# Mutating a nanobody against a Rieske domain protein

The target is a Rieske (2Fe-2S) domain protein from Metallosphaera.

Target sequence: MSREVEFFEVKGYPLMIFRDEGKERIWLAGCPHKRRPLSNSQVSGKVIRCPFHGAEFDLSSGRLVKPPDSKTPCPNDCSLVEVKLVNGEPLFSREPFVPSLPRKE

Starting nanobody (VHH), numbered sequentially along the chain: EVQLVESGGGLVQPGGSLTLSCAASGFTISIYGMAWYRQAPGKKRELVAYIWKGGTELYMKSVKGRFTISRDNAKNSVYLQMNSLRAEDTAVYYCAAALKLFSPEYWGQGTLVTVSS

In silico complex, binder last:
């Protein structure tokens, strides 16, 4: 159908595009909870689930729709970072980050 | 008349490398974004890499770190360097020209890349 998520990279940032019938939204492919990658996450309809702590986000709005299952609470602005690409330059709705896997100790 | 002509496809072993070339005629690529797409048997045509007119590069997750797109506006040409090739990279590769990301206006005929031992 017309609902698709594709993962790609521009200027070192992992991004994802969500398409829903004539509308496109581009998000940073990183979970704001602990800045983990979303690039291998399960997508069901309009919802992407972070595999690390189970936070779920609506891909139409970027809003948190299920909180993480974690002792560490979500930050106050726990939503996906929106991205606009202007001639290849990514413009972020707020301060971006580069997602990382958990450190091994 | 507008043409995009791909070349460089062929048979290569896993782990090998190929360079694809795309020569444009009938228009100048300088104002276009340029892309490589691929289509494997039984699958939809998918974007592989895109390069804006200003040179910024976009790579799909499956090829990031292995493929490099480049353009040479003076030669009216676009290239795809493919390294560390895998069986799943087997496809017909198409050059495309687009003013908007994900909206190609012109397509080449395709060149077959087969990765097999």
């Amino acid at each position: 159908m017309s609902r698709e998520v594709e993962f790609f990279e521009v200027k070192g940032y992992p991004l994802m595009i969500f398409r829903d019938e004539g509308k496109e939204r581009i998000w940073l492919a990183g979970c704001p909870h602990k800045r983990r990658p979303l690039s291998n996450s399960q997508v069901s309809g309009k919802v992407i689930r972070c595999p690390f702590h189970g936070a779920e986000f609506d891909l139409s709005s970027g809003r948190l729709v299920k909180p993480p299952d974690s002792k560490t609470p979500c930050p106050n602005d726990c939503s996906l970072v929106e991205v606009k690409l202007v001639n290849g330059e990514p413009l972020f709705s707020r301060e971006p980050f580069v997602p990382s896997l958990p450190r091994k100790e | 008349e507008v043409q995009l002509v791909e070349s460089g496809g062929g048979l290569v072993q896993p782990g090998g490398s190929l360079t694809l070339s795309c020569a444009a005629s009938g228009f100048t690529i300088s104002i276009y974004g340029m892309a490589w797409y691929r289509q494997a048997p039984g699958k939809k045509r998918e974007l592989v890499a895109y390069i804006w007119k200003g040179g910024t590069e976009l790579y799909m997750k499956s090829v990031k770190g292995r493929f490099t797109i480049s353009r040479d506006n003076a030669k009216n040409s676009v290239y795809l360097q493919m390294n560390s090739l895998r069986a799943e990279d087997t496809a017909v590769y198409y050059c495309a020209a687009a003013l908007k990301l994900f909206s190609p206006e012109y397509w080449g005929q395709g060149t077959l890349v087969t990765v097999s031992s």

All structures and binding outcomes here are computed predictions, with no affinity measurements behind them.

## Round 1: Phe102 to Val

Mutating Phe102 to Val in the binder's CDR3 greatly reduces predicted binding relative to the starting design, which remains the baseline. Phe102 lies against Ile17 and Arg19 on a strand of the target, where its ring offers a broad face to both a hydrocarbon side chain and a flat guanidinium group. With Val, the binder cannot be placed reliably on the target. A short, branched side chain probably fails to span this patch.

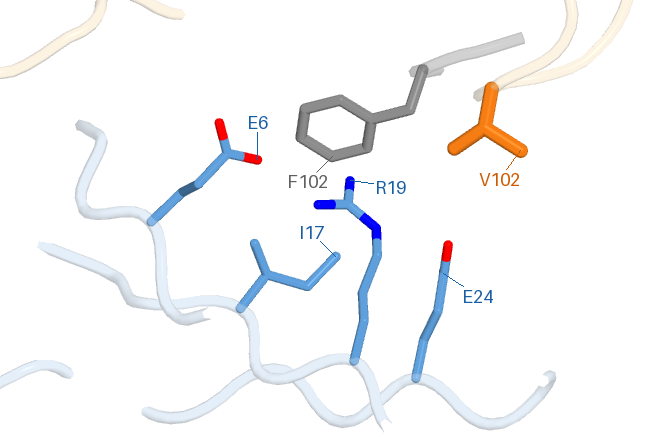
Phe102 to Val, overlaid on the baseline pose, with the old side chain in gray, the new one in orange and target residues Glu6, Ile17, Arg19 and Glu24 in blue. In every panel, a dashed line is a polar contact in that particular model; the discussion ignores those that don't recur across predictions.

## Round 2: Leu58 to Thr

The CDR2 mutation Leu58 to Thr scores far below the baseline and is dropped. Leu58 covers the target's Phe8 and Val10, hydrophobic side chains that project from the same side of a strand. The variant has no dependable binding geometry, so its contacts cannot be read. Thr is shorter and carries a hydroxyl, which plausibly makes it a poor cover for this greasy surface.

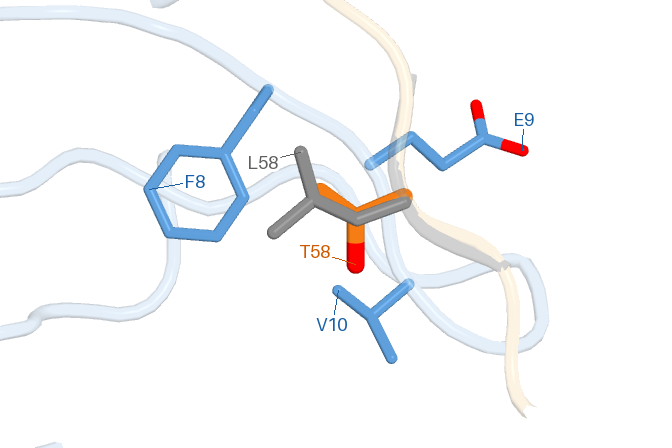
Leu58 to Thr, overlaid on the baseline pose beside target Phe8, Glu9 and Val10.

## Round 3: Phe102 to Trp

With Phe102 to Trp, the nanobody is predicted to bind far worse, so Phe stays. Trp retains an aromatic face that could in principle meet the target's Ile17 and Arg19, yet no convincing complex emerges. Its larger double ring may not fit where the phenyl ring sits. Together with the Val result, this suggests that size and shape matter as well as hydrophobicity.

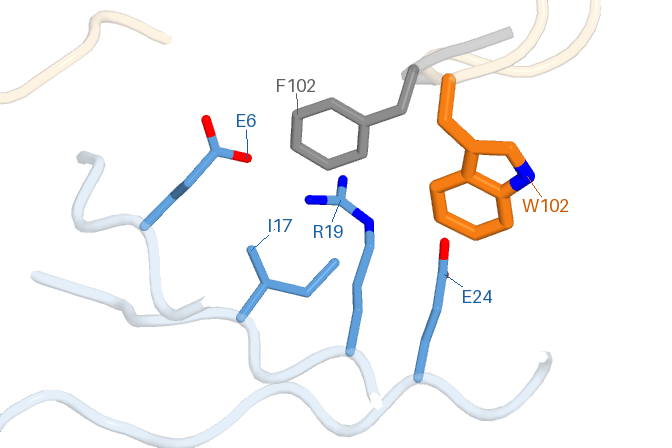
Phe102 to Trp, superimposed on the baseline pose near target Ile17 and Arg19.

## Round 4: Phe102 to Lys

The calculation strongly disfavors Phe102 to Lys, and the baseline stands. The ring that rests on the target's Ile17 and Arg19 gives way to a flexible, positively charged chain, and the binder's position becomes uncertain. Likely costs are lost nonpolar surface and a like charge near Arg19.

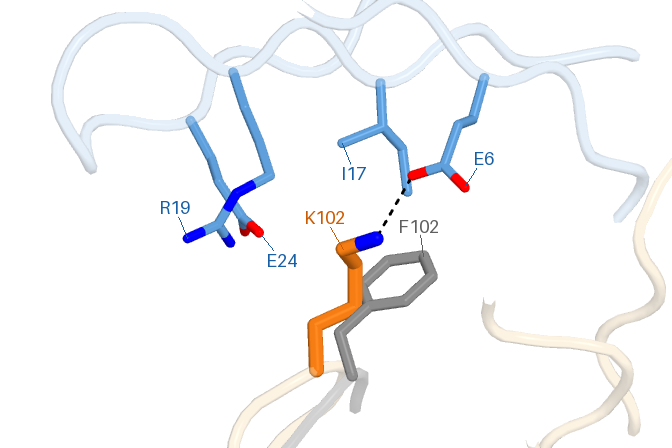
Phe102 to Lys, with target Glu6, Ile17, Arg19 and Glu24.

## Round 5: Thr56 to Glu and Leu101 to Met

Together, Thr56 to Glu in CDR2 and Leu101 to Met in CDR3 underperform badly in silico, and neither is kept. In the baseline, Thr56 sits against the target's loop residues Lys11 and Gly88, while Leu101 only grazes target Leu85. A Glu near Lys11 might seem to offer a salt bridge, but there is no trustworthy model of this variant to show one. Either mutation, or both, could cause the loss.

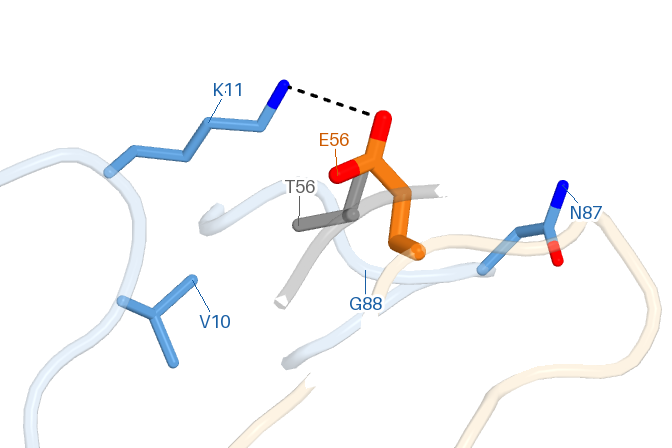
Thr56 to Glu, with target Val10, Lys11, Asn87 and Gly88.

## Round 6: Trp52 to Gln

Predicted binding is sharply reduced by Trp52 to Gln in CDR2, and the mutation is discarded. The Trp indole spreads across the target's Val10 and Leu85 and onto the loop at Asn87 and Gly88. Gln is narrower and more polar, and it leaves the docking unresolved. Losing that broad nonpolar cover is a reasonable explanation.

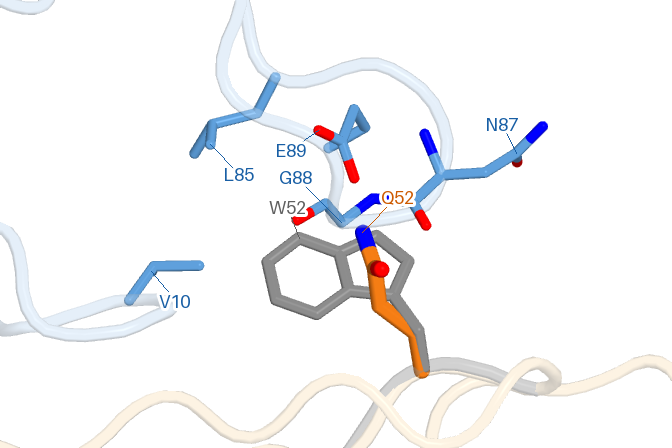
Trp52 to Gln, overlaid on the baseline pose among target Val10, Leu85, Asn87, Gly88 and Glu89.

## Round 7: Trp52 to Tyr

Trp52 to Tyr scores far below the baseline, so Trp remains. Although Tyr is aromatic, the variant finds no well-defined seat on the target. A single ring tipped with a hydroxyl may be unable to match the indole's footprint over target Val10, Leu85, Asn87 and Gly88. Aromatic residues are not automatically interchangeable.

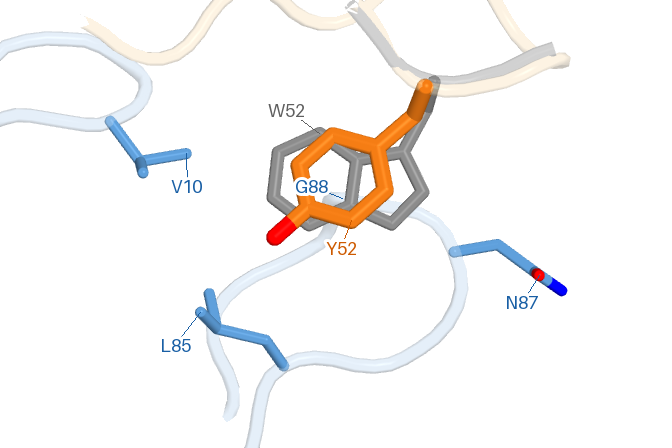
Trp52 to Tyr, superimposed on the baseline pose with target Val10, Leu85, Asn87 and Gly88.

## Round 8: Thr56 to Asn and Leu58 to Glu

The binder carrying Thr56 to Asn and Leu58 to Glu is predicted to bind far worse and is set aside. The original residues touch the target at Lys11 and Gly88, and at Phe8 and Val10, respectively; where their replacements lie is uncertain. A carboxylate against Phe8 and Val10 would be costly to strip of water, which fits the earlier sensitivity of position 58. Still, this pair does not separate the effects of Glu58 and Asn56.

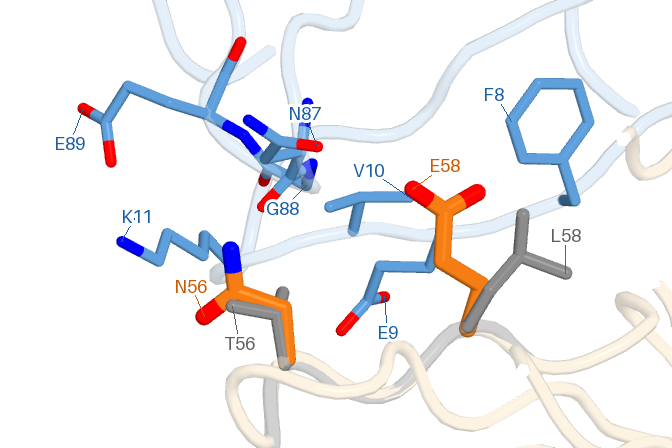
Thr56 to Asn and Leu58 to Glu, overlaid on the baseline pose near target Phe8, Val10, Lys11 and Gly88.

## Round 9: Thr56 to Val

Thr56 to Val leaves predicted binding essentially unchanged, and the baseline keeps Thr. Val rests against the target's Lys11 and Gly88 just as Thr does. The two side chains have nearly the same branched shape, with a methyl replacing the hydroxyl. This suggests that the contact depends little on the hydroxyl's ability to form hydrogen bonds.

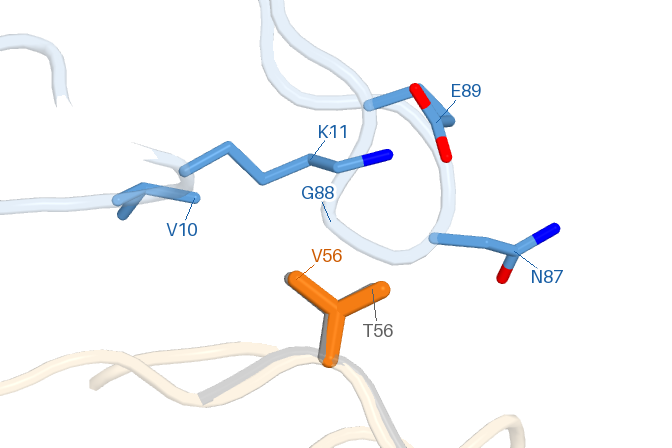
Thr56 to Val, with target Lys11, Gly88 and their neighbors.

## Round 10: Leu58 to Ile

Changing the binder's Leu58 to Ile is heavily disfavored by the calculation, and Leu is retained. The defined contact with target Phe8 and Val10 gives way to a complex too uncertain to interpret. Ile has the same atoms as Leu but branches closer to the backbone. Polarity therefore cannot explain every loss at this position, and the particular shape of Leu appears to matter.

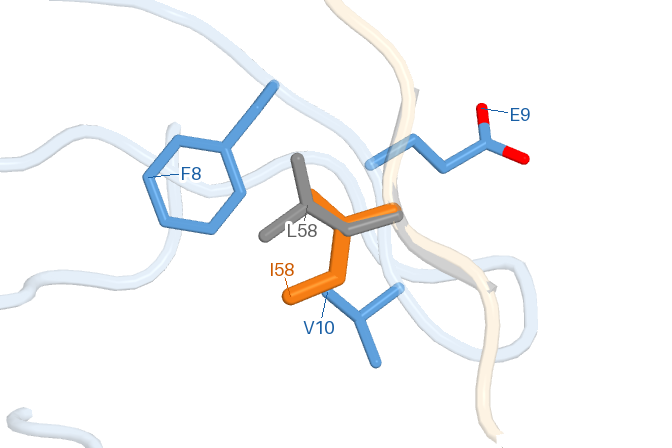
Leu58 to Ile, superimposed on the baseline pose beside target Phe8, Glu9 and Val10.

## Round 11: Leu58 to Asn and Tyr59 to His

Combining Leu58 to Asn with Tyr59 to His greatly reduces predicted binding, so both are dropped. The binder's Tyr59 forms a backbone-to-backbone hydrogen bond with target Glu9, which His could in principle preserve. Asn branches like Leu but would present a polar amide to target Phe8 and Val10. That makes position 58 the likelier culprit, although paired mutations and an unreliable pose leave this unproven.

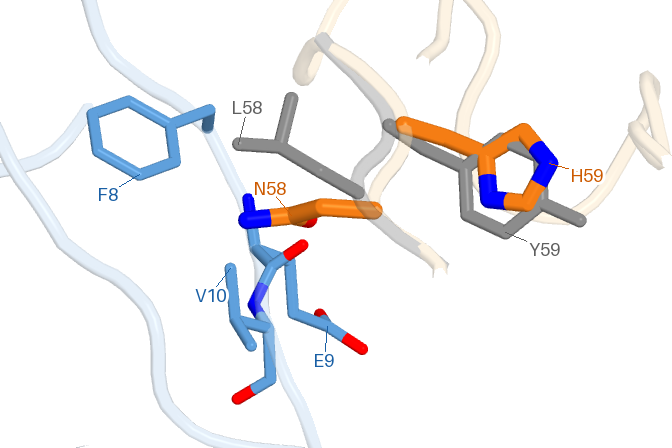
Leu58 to Asn and Tyr59 to His, overlaid on the baseline pose with target Phe8, Glu9 and Val10.

## Round 12: Trp52 to Asn

Trp52 to Asn underperforms the baseline in silico and is not kept. In place of the indole's broad contact, Asn forms hydrogen bonds with the target's Glu89 and the backbone of its Asn87.

The interface also shifts elsewhere. Binder Leu47 now meets target Phe8 and binder Tyr50 meets target Asn87, while binder Glu46 approaches the like-charged target Glu6. The binder's Thr56 and Met60 lose touch with target Gly88 and Glu6, respectively, and its Lys64 loses a salt bridge to target Glu9. The new contacts apparently fail to repay these costs, though the setback is smaller than with Gln or Tyr.

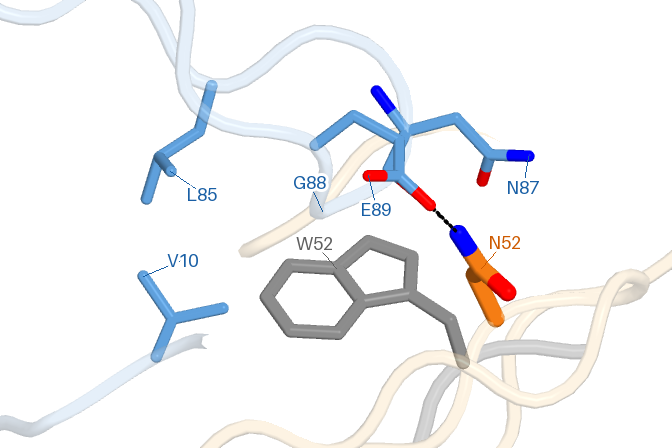
Trp52 to Asn, with target Val10, Leu85, Asn87, Gly88 and Glu89.

## Round 13: Leu99 to Lys and Glu105 to Asp

Leu99 to Lys and Glu105 to Asp, both in CDR3, improve predicted binding, and this variant becomes the baseline. Neither position makes a lasting contact with the target before or after, so contacts do not explain the gain. Adding a positive charge and shortening an acidic side chain might alter the loop that presents the binder's Phe102. That is conjecture, and the credit belongs to the pair.

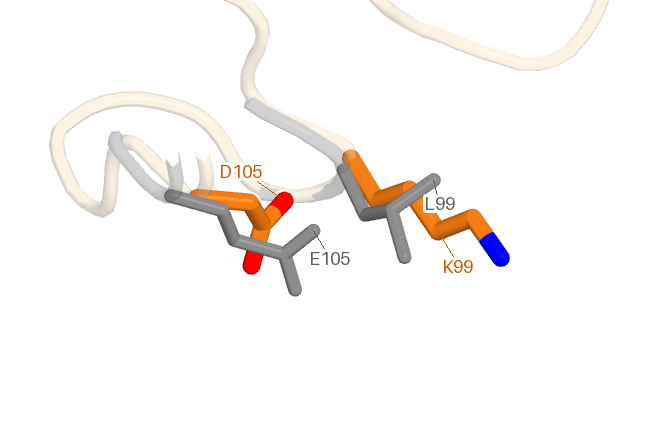
Leu99 to Lys and Glu105 to Asp, with no target residue near enough to draw.

## Round 14: Gly54 to Asn

The CDR2 mutation Gly54 to Asn scores above the baseline and is carried forward with Lys99 and Asp105. Gly54 has no consistent contact with the target, whereas Asn54 forms a hydrogen bond to the backbone of target Asn87. Loops often leave backbone groups available to a short amide side chain. The gain plausibly comes from adding this bond while the binder's Trp52 stays in place, unlike the trade made in round 12.

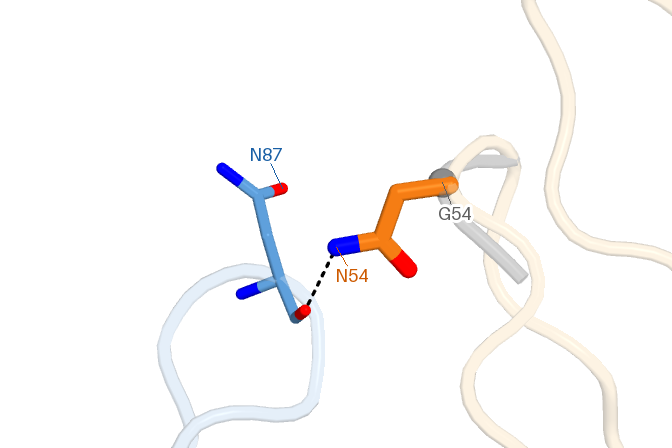
Gly54 to Asn, beside target Asn87.

## Round 15: Ile31 to Gly and Lys99 to Leu

With Ile31 to Gly in CDR1 and Lys99 to Leu in CDR3, the design is predicted to bind worse, and the baseline holds. Neither position engages the target steadily in either design, so the contacts offer no explanation. The result is compatible with a useful role for Lys99, but removing the Ile31 side chain could equally loosen the binder's own loops.

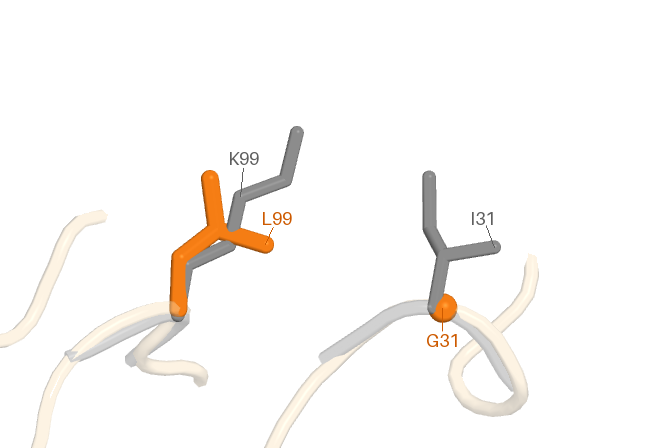
Ile31 to Gly and Lys99 to Leu, with no target residue close enough to show.

## Round 16: Phe102 to Met

Predicted binding is reduced by Phe102 to Met, so the binder keeps Phe. In the current baseline, the ring contacts the target's Phe8 as well as Ile17 and Arg19. Met holds on to Ile17 and Arg19 but loses Phe8. Its flexible, nonpolar chain seems to be a partial substitute that lacks the breadth of the ring.

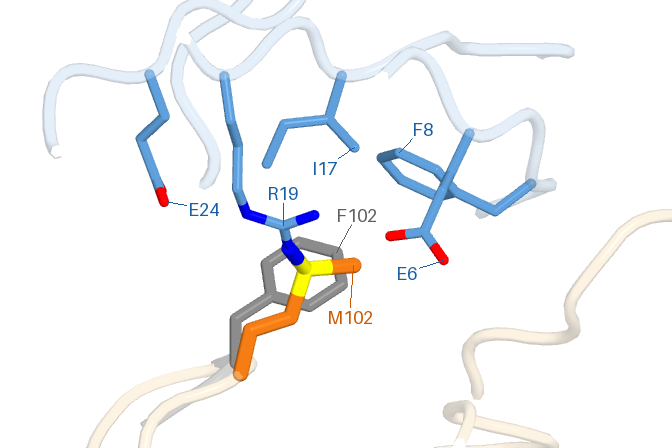
Phe102 to Met, with target Phe8, Ile17, Arg19 and nearby residues.

## Round 17: Lys100 to Gly

Lys100 to Gly in CDR3 scores far below the baseline and is rejected. Lys100 has no persistent partner on the target, yet without it the binder's placement becomes unreliable. Direct contacts do not account for this. Gly allows many more backbone conformations, so it may unsettle the loop that carries Phe102.

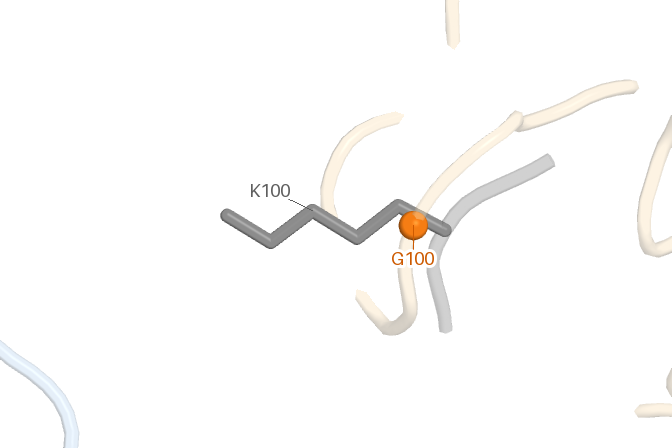
Lys100 to Gly, with no target residue within drawing distance.

## Round 18: Glu57 to Lys

The calculation disfavors Glu57 to Lys in CDR2, and Glu is retained. Both residues only brush the target's Glu9, Val10 and Lys11, and the variant even gains a contact between binder Lys61 and target Ser39. The contacts thus give no clear reason for the decline. Reversing the charge near target Lys11 may contribute, although the acidic Glu9 is nearby too.

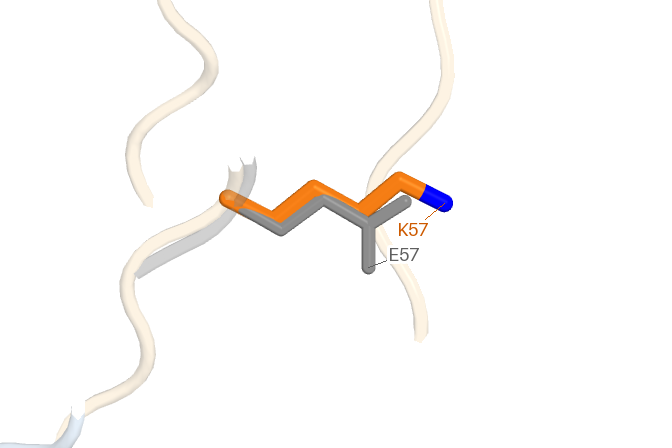
Glu57 to Lys, with no target residue close enough to be drawn.

## The resulting design

The best design is the baseline set in round 14, which carries Gly54 to Asn, Leu99 to Lys and Glu105 to Asp. It is predicted to bind far better than the starting nanobody, and its interface is modelled with confidence.

Final sequence: EVQLVESGGGLVQPGGSLTLSCAASGFTISIYGMAWYRQAPGKKRELVAYIWKNGTELYMKSVKGRFTISRDNAKNSVYLQMNSLRAEDTAVYYCAAAKKLFSPDYWGQGTLVTVSS

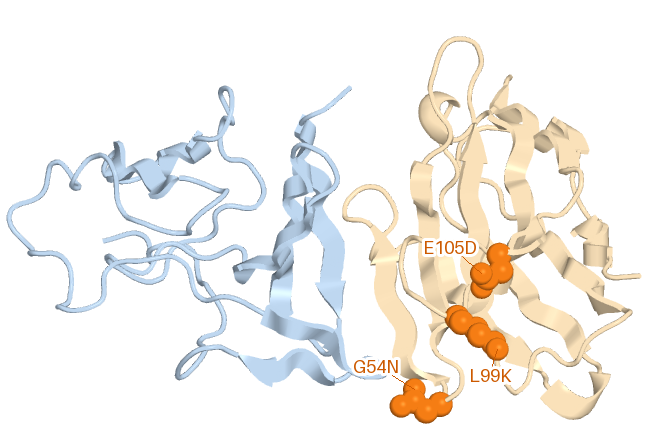
The whole final complex, with the target in pale blue, the binder in pale orange and the side chains that differ from the start as orange spheres.

## What this target wants from a binder

The predictions favor closely fitted hydrophobic side chains on the binder: Trp52 over target Val10, Leu85, Asn87 and Gly88; Leu58 over target Phe8 and Val10; and Phe102 against target Phe8, Ile17 and Arg19. Every replacement tried at these positions reduces predicted binding, including the apparently conservative Tyr52, Ile58 and Trp102.

Around them, the calculation favors Asn54, whose amide reaches the backbone of target Asn87, and accepts a small branched residue, Thr or Val, at position 56. In the model, binder Tyr59 and Lys61 pair through their backbones with target Glu9 and Phe7, and Lys61 also hydrogen bonds to target Ser39 and Asn40. Binder Met60 lies against target Glu6 and Phe8, while binder Lys44 and Lys64 form salt bridges with target Glu4 and Glu9. These framework residues are never mutated here, so their side-chain preferences remain untested.

Away from the close contacts, the predictions favor Lys99 and Asp105 as a pair, along with keeping Glu57 and Lys100. They argue against reshaping the hydrophobic contacts or making them polar, reversing the charge at position 57, and placing Gly at position 100.